Engineer: What surface does the binder cover on this target, ribosome-binding factor A from Solirubrobacterales? The target sequence is: MRRVDEAVREVLSDALTGGLKDPRIGFVTVTQVQTSPDLRHAKVFVSVLGDETVRSQTIEGLRSAHGYLQRRVSAQLRIKNTPQLDFFHDDTLDRVERLNALMQDPPEPAA

The starting nanobody, numbered sequentially along its chain, is: QVQLQESGGGVVGPGGSLRLACAFSGRDVNRLQMAWFRQTPGEERDFVAAINAGGINTSYGDFVEGRFTITRDNAKNTVNLQMNFLKPEDTADYYCAALYQGGRYGGELYWGQGTQVTVSS

This is the structural model for those sequences.
Amino acid sequence: MRRVDEAVREVLSDALTGGLKDPRIGFVTVTQVQTSPDLRHAKVFVSVLGDETVRSQTIEGLRSAHGYLQRRVSAQLRIKNTPQLDFFHDDTLDRVERLNALMQDPPEPAA
Amino acid sequence: QVQLQESGGGVVGPGGSLRLACAFSGRDVNRLQMAWFRQTPGEERDFVAAINAGGINTSYGDFVEGRFTITRDNAKNTVNLQMNFLKPEDTADYYCAALYQGGRYGGELYWGQGTQVTVSS
């Protein structure tokens, strides 16, 4: 089960790295995939940089690209019953960015 | 790993333009997704613009309002931010960032050292 989750994540990440032509889709990364035991459904968690409008438009664009993304998963994993993909926002990317900023720019008096 | 070097910052008057550049190098540069952030002292970094590795999907922060354009040149491994109609509110340190998709935590963020943009009369 965990191997399937990582395989789906890698396929989707490669697709997003190359880009999708839907203009609603902004800057997005796949953070986690959770595939159901029967392989019929996969929860896809994504982190989107931007405000709430960009986040909602990106999720809509990913959902409208569902057939393409599902076909990529099917082709690369060579499975007959590719899971239906459900997309959810995840703030992991924001959290990592905030931690990096705090660690590299500690509060200091102005020079 | 991944190294980022910003350039192009400086001082301009209101309404002026600047073009920031970020050279990126290291492993898997063709897979790097690139972004610009900005920061004023005492505040969190604000998202400015992002572009995916393929150069197709872009995002901009709300405050950009069509004034900035992000582009990338994968032959030169650079990402650029064209900033037009600059306002005093745009004064900040501008940071280039790279996201490597496929790291240990779903993605890894790399940061440059920043380049200062000052918009003053």

Analyst: It covers the helix carrying the target's Asp14 and Thr17, the following loop through Phe27, the strand at Thr29, nearby Leu49, and the helix around Leu93 and Glu97. All structures and binding outcomes here come from a prediction model, with nothing measured in an assay.

Engineer: The first trial swaps the binder's Arg31 to Ser and Met34 to Thr in CDR1, with Ile51 to Thr and Ser59 to Thr in CDR2. Would it bind less well than the start?

Analyst: Yes, it is predicted to bind less well, and it has no reliable pose. Arg31 forms a salt bridge with the target's Asp14, which serine cannot replace. The other residues have little or no target contact, but any of the swaps could contribute.

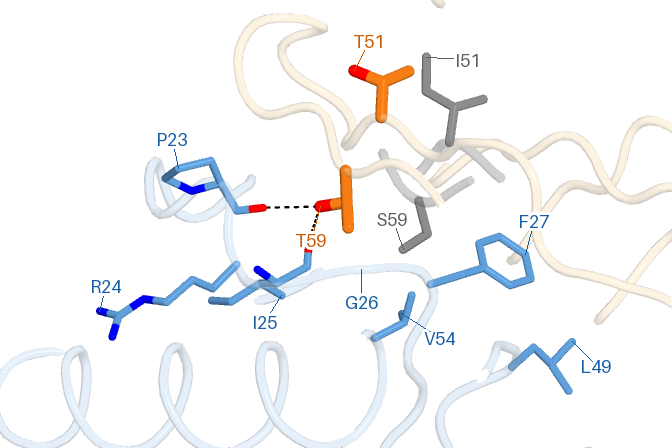
Ser59 to Thr and Ile51 to Thr near the target's Gly26, Phe27 and Val54, with old side chains gray, new ones orange and target residues blue. Only one of the repeated predictions is pictured each time, with dashes for its possible hydrogen bonds; the discussion ignores those that don't recur across predictions.

Engineer: After Asn52 to His in CDR2, does the binder bind more or less avidly?

Analyst: More avidly, the model suggests. Asn52 only grazes the target from Leu16 to Gly19, whereas histidine hydrogen-bonds to the Leu16 backbone and lies against Gly19. Glycines leave the backbone accessible, which probably suits a flat, polar ring. This becomes the running best.

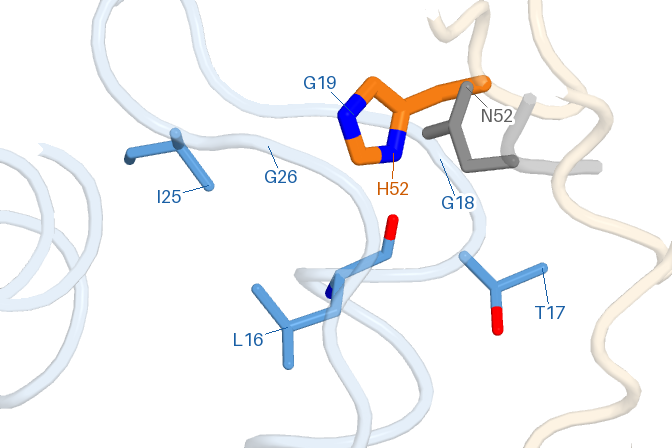
Asn52 to His beside the target's Leu16, Thr17, Gly18 and Gly19.

Engineer: Could Ala35 to Leu in CDR1, Ala50 to Met in CDR2, and Gly102 to Tyr and Leu109 to Tyr in CDR3 give a tighter hold?

Analyst: No, the predicted hold is far looser, with no dependable pose. Ala35, Ala50 and Leu109 all touch the target's Phe27, while Gly102 brushes Arg9. Every swap adds bulk, so crowding around Phe27 is plausible.

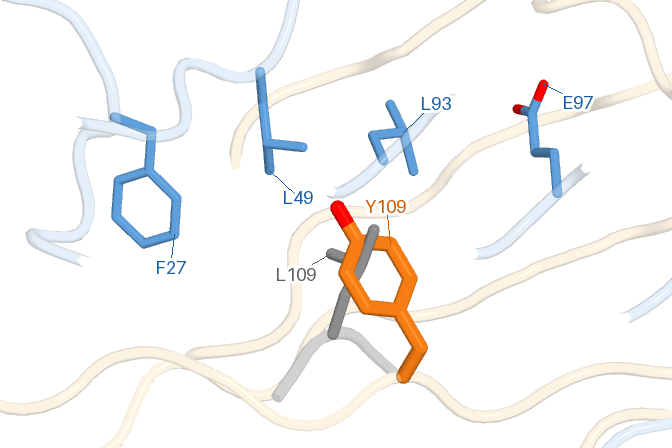
Leu109 to Tyr near the target's Phe27, Leu49, Leu93 and Glu97.

Engineer: Would Arg31 to Gln, with Gln101 to Lys, Tyr105 to Thr and Leu109 to Tyr in CDR3, bind less well than the running best?

Analyst: Yes, far less well in the prediction, and its placement is uncertain. Arg31 loses the charge that pairs with the target's Asp14. Gln101 hydrogen-bonds to Thr29 and the Val28 backbone, and lysine cannot both donate and accept as an amide does. Tyr105's packing on Thr92 and Val96 is also at stake, so no one swap stands out.

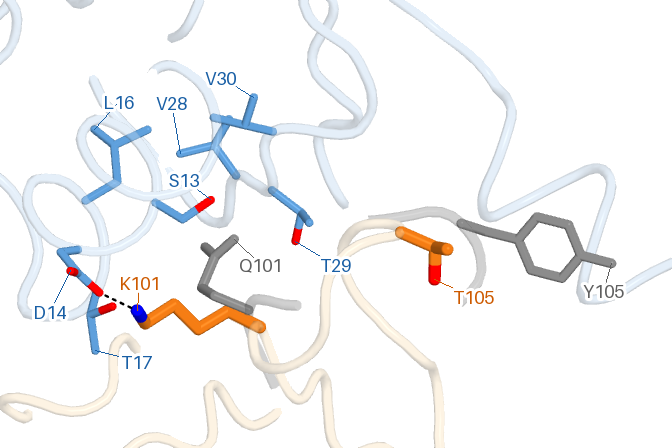
Gln101 to Lys and Tyr105 to Thr, with the target's Thr17, Val28 and Thr29.

Engineer: After Asn30 to Arg and Gln33 to Met in CDR1, Asn57 to His in CDR2 and Tyr100 to Leu in CDR3, is binding more or less avid?

Analyst: More avid, as modelled. Met33 gives up a hydrogen bond to the target's Val28 backbone but stays against Phe27, a natural partner for a nonpolar chain. His57 drops backbone hydrogen bonds to Gly19 and Leu20 while extending its packing to Lys21. Positions 30 and 100 make no lasting contact either way. The credit cannot be divided, and all four swaps join the running best.

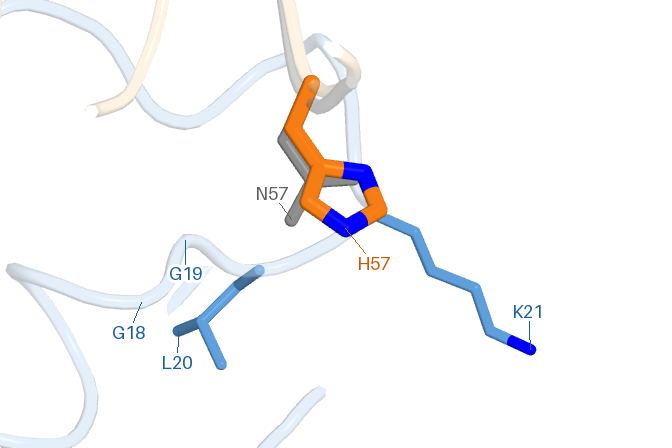
Asn57 to His beside the target's Gly19, Leu20 and Lys21.

Engineer: Could Ala35 to Tyr, with Ala98 to Val in CDR3, tighten the hold?

Analyst: No, a far looser hold is expected, and no convincing pose emerges. Ala35 rests against the target's Phe27 and Ala98 skims it. Larger side chains probably take space that the ring needs.

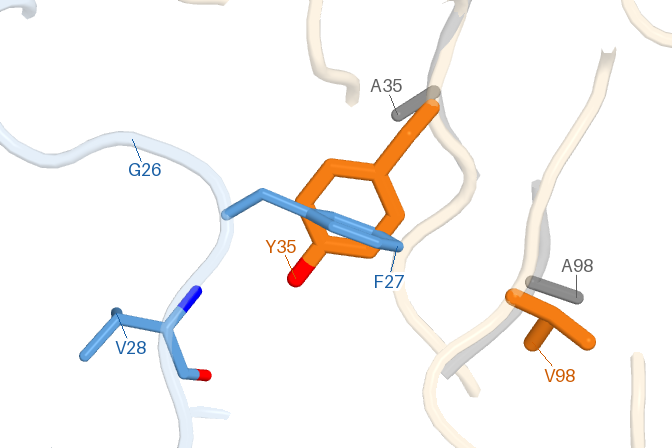
Ala35 to Tyr and Ala98 to Val, laid onto the earlier design's pose near the target's Phe27.

Engineer: Would Thr58 to Ser in CDR2, with Gln101 to Val, bind less well?

Analyst: Yes, less well by prediction. Position 58 stays marginal beside the target's Pro23. Valine touches Ser13 but loses glutamine's hydrogen bonds to Val28 and Thr29 and its packing on Thr17. That loss of polar reach is the likelier cause, though it is not isolated.

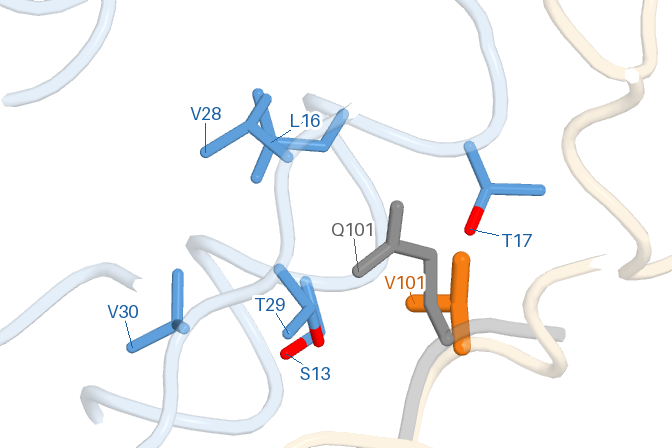
Gln101 to Val near the target's Ser13, Thr17, Val28 and Thr29.

Engineer: After Tyr105 to Arg and Leu109 to Val, is binding more or less avid?

Analyst: Less avid, the model indicates. Tyr105 packs against the target's Val96, while arginine only brushes Thr31 and Thr92. The shorter Val109 keeps Leu49 and Glu97 and picks up Leu93, but no longer reaches Phe27. Either loss of nonpolar packing could matter.

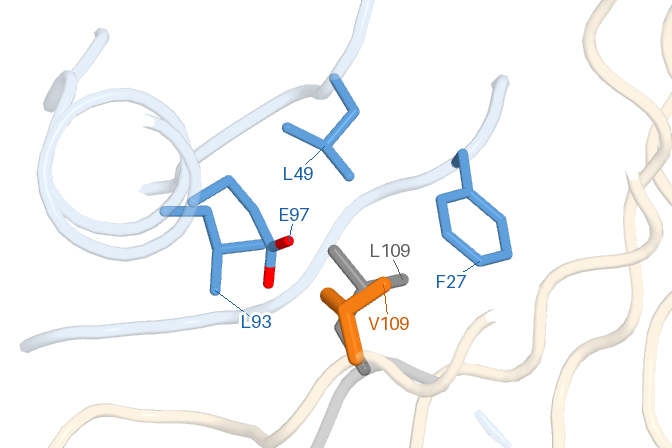
Leu109 to Val near the target's Phe27, Leu49, Leu93 and Glu97.

Engineer: Could Met33 to Gln, His57 to Asn, Thr58 to Lys and Leu109 to Met give a tighter hold?

Analyst: No, the computed hold is far looser. Gln33 and Asn57 gain hydrogen bonds to the target's backbone at Gly26 and Leu20, though Asn57 loses Gly19. Lys58 remains peripheral, Met109 trades Glu97 for Leu93, and the binder's Ser59 loses its bond to the Pro23 backbone. These contacts do not explain so large a drop, but extra hydrogen bonds evidently guarantee nothing.

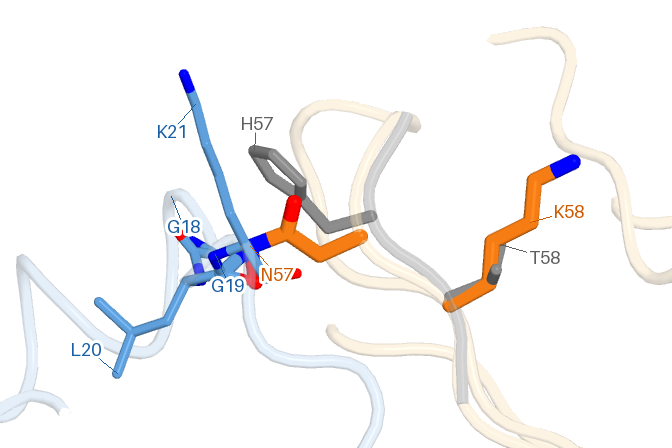
His57 to Asn and Thr58 to Lys, with the target's Gly19, Leu20 and Lys21.

Engineer: Would His52 to Arg, with Gly107 to Gln in CDR3, bind less well?

Analyst: Yes, it is predicted to bind far less well, with no settled pose. His52 lies against the target's Gly19, and Gly107 sits just off Thr29 and Leu93. Long polar chains may fit poorly at either spot.

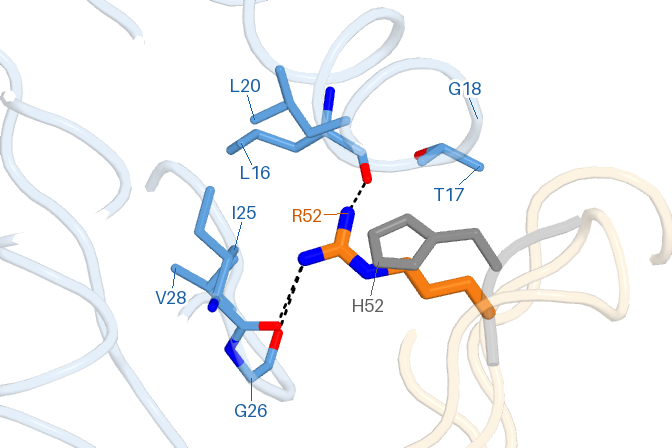
His52 to Arg near the target's Leu16, Thr17 and Gly18.

Engineer: After Gly107 to Pro, is binding more or less avid?

Analyst: Apparently neither, as predicted binding looks unchanged. Proline turns glancing contact with the target's Thr29 and Leu93 into packing. The binder's Gly102 backbone gains a hydrogen bond to Arg9, while Gly106 loses one to Thr29. These changes may cancel, and the swap is not kept.

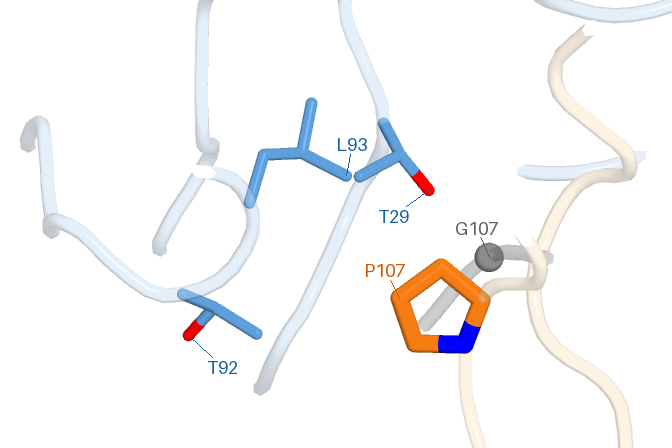
Gly107 to Pro beside the target's Thr29, Thr92 and Leu93.

Engineer: Could Gly103 to Ala in CDR3 tighten the hold?

Analyst: No, the modelled hold stays similar. Gly103 hardly meets the target's Arg9, and with alanine the backbone hydrogen-bonds to it. An exposed bond may add little because water competes for it. The running best keeps glycine.

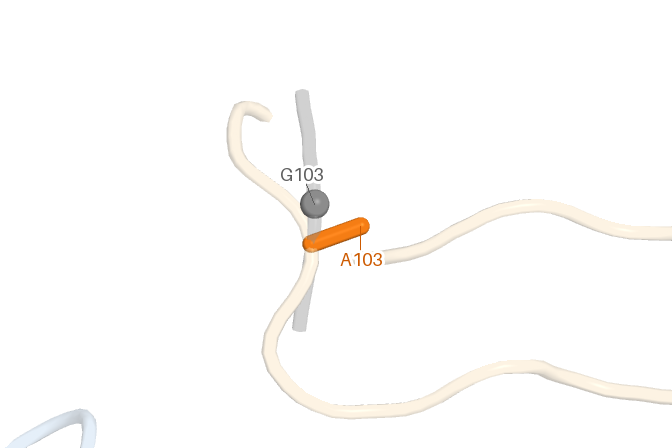
Gly103 to Ala, with no target residue close enough to be drawn.

Engineer: Would Ala50 to Ser with Ala98 to Asp bind less well?

Analyst: Yes, far less well is the prediction, and the model cannot place it reliably. Both alanines border the target's Phe27. Burying a hydroxyl or, especially, a charge near that nonpolar ring is probably costly.

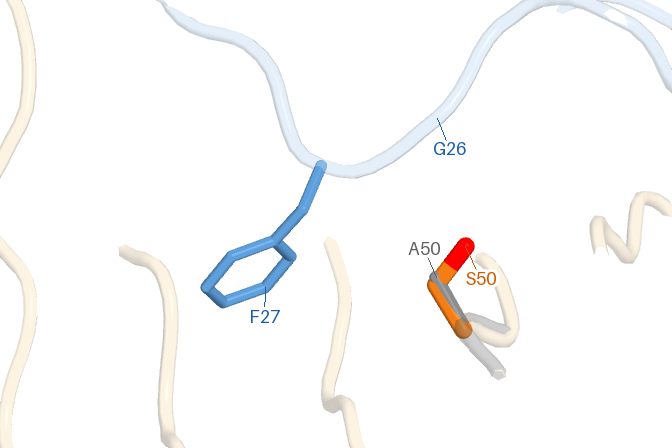
Ala50 to Ser, laid onto the earlier design's pose near the target's Gly26 and Phe27.

Engineer: After Gln101 to Asn, is binding more or less avid?

Analyst: Less avid, according to the model. Asparagine keeps the hydrogen bonds to the target's Val28 backbone and Thr29 and even adds one to Ser13, but loses the packing on Thr17. Valine loses that too, so glutamine's length seems to matter alongside its amide.

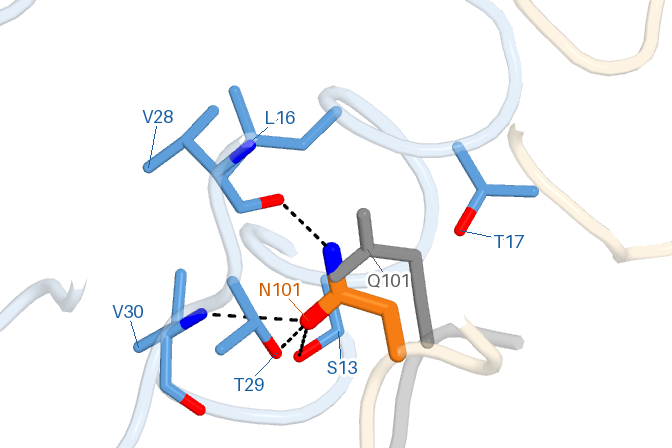
Gln101 to Asn near the target's Ser13, Thr17, Val28 and Thr29.

Engineer: Could Leu109 to Tyr alone give a tighter hold?

Analyst: No, a far looser hold is predicted. Tyrosine retains the target's Phe27, Leu49 and Glu97 and adds Leu93, but the binder's Leu99 loses contact with Val28. The larger ring may disturb the neighboring fit. It could also have contributed to the drops in the earlier combinations containing it.

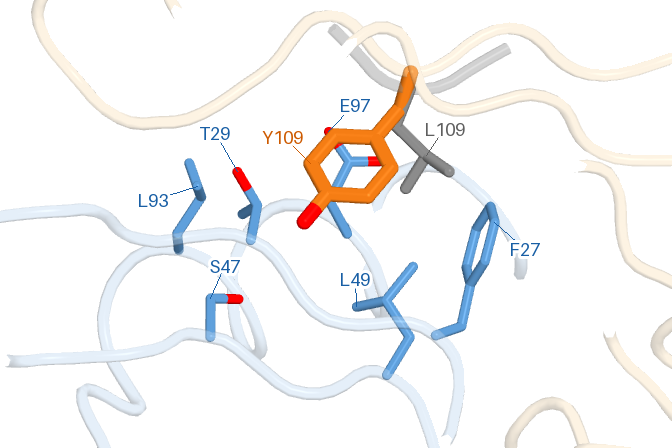
Leu109 to Tyr among the target's Phe27, Leu49, Leu93 and Glu97.

Engineer: Would Gly106 to Pro with Gly107 to Pro, both in CDR3, bind less well?

Analyst: No, it is predicted to bind better. Pro106 gives up a backbone hydrogen bond to the target's Thr29 and only grazes Val96, while Pro107 packs against Thr29, Thr92 and Leu93. The binder's Ala50 regains Phe27, and its Gly103 backbone bonds to Arg9. Pro107 alone makes no clear difference, so Pro106 seems to matter, perhaps by stiffening the loop together with it. Both enter the running best.

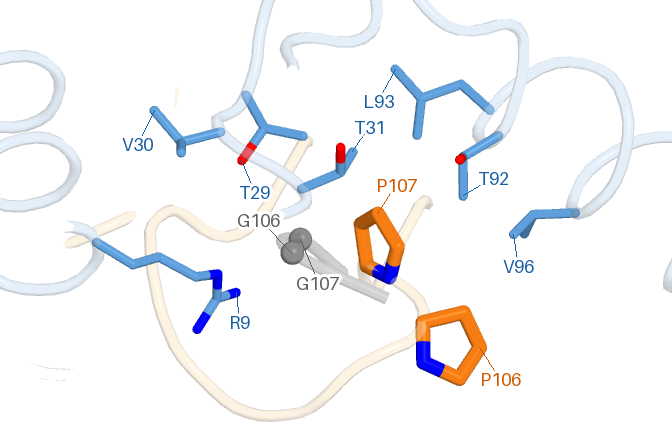
Gly106 to Pro and Gly107 to Pro near the target's Thr29, Thr92, Leu93 and Val96.

Engineer: After His52 to Asn, is binding more or less avid?

Analyst: Far less avid, as computed. Asparagine hydrogen-bonds to the target's Gly18 backbone instead of Leu16's and still touches Gly19. Elsewhere, the binder's Arg31 loses its packing on Thr17, and Ala50 loses Phe27. Histidine thus seems to help seat the surrounding residues too.

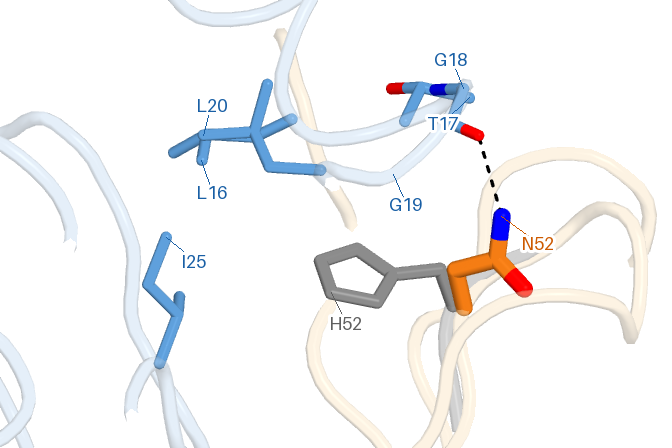
His52 to Asn beside the target's Leu16, Gly18 and Gly19.

Engineer: Which design comes out best overall?

Analyst: The one carrying Arg30, Met33, His52, His57, Leu100, Pro106 and Pro107. It is predicted to bind far better than the start, with a confidently modelled interface. Its sequence is: QVQLQESGGGVVGPGGSLRLACAFSGRDVRRLMMAWFRQTPGEERDFVAAIHAGGIHTSYGDFVEGRFTITRDNAKNTVNLQMNFLKPEDTADYYCAALLQGGRYPPELYWGQGTQVTVSS

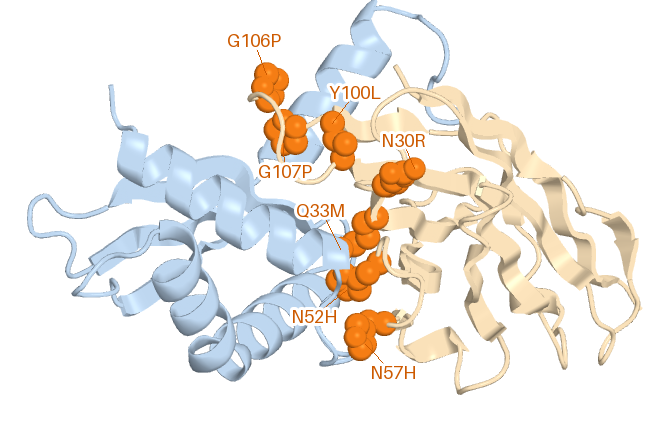
The whole final complex, with the target pale blue, the binder pale orange and side chains that differ from the start as orange spheres.

Engineer: What does this target want from a binder?

Analyst: The predictions favor a close, nonpolar fit around the target's Phe27. The binder supplies it through Met33, Leu99 and Leu109, the framework's Phe37 and Phe47, and the small Ala35, Ala50 and Ala97. Along the target's stretch from Leu16 to Lys21, they favor histidine at binder position 52 and, less certainly, at 57. Gln101 offers the length and amide to span Thr17, Val28 and Thr29, and the prolines at 106 and 107 suit the surface by Leu93. Arg31 opposite Asp14 and Tyr105 by Thr92 look worth keeping, although neither is swapped alone.

The predictions argue against tyrosine at 109 and shorter side chains at 101. From combined swaps, they also suggest avoiding bulk or polarity at the alanines bordering Phe27. Above all, they do not favor adding a hydrogen bond at the expense of a snug fit.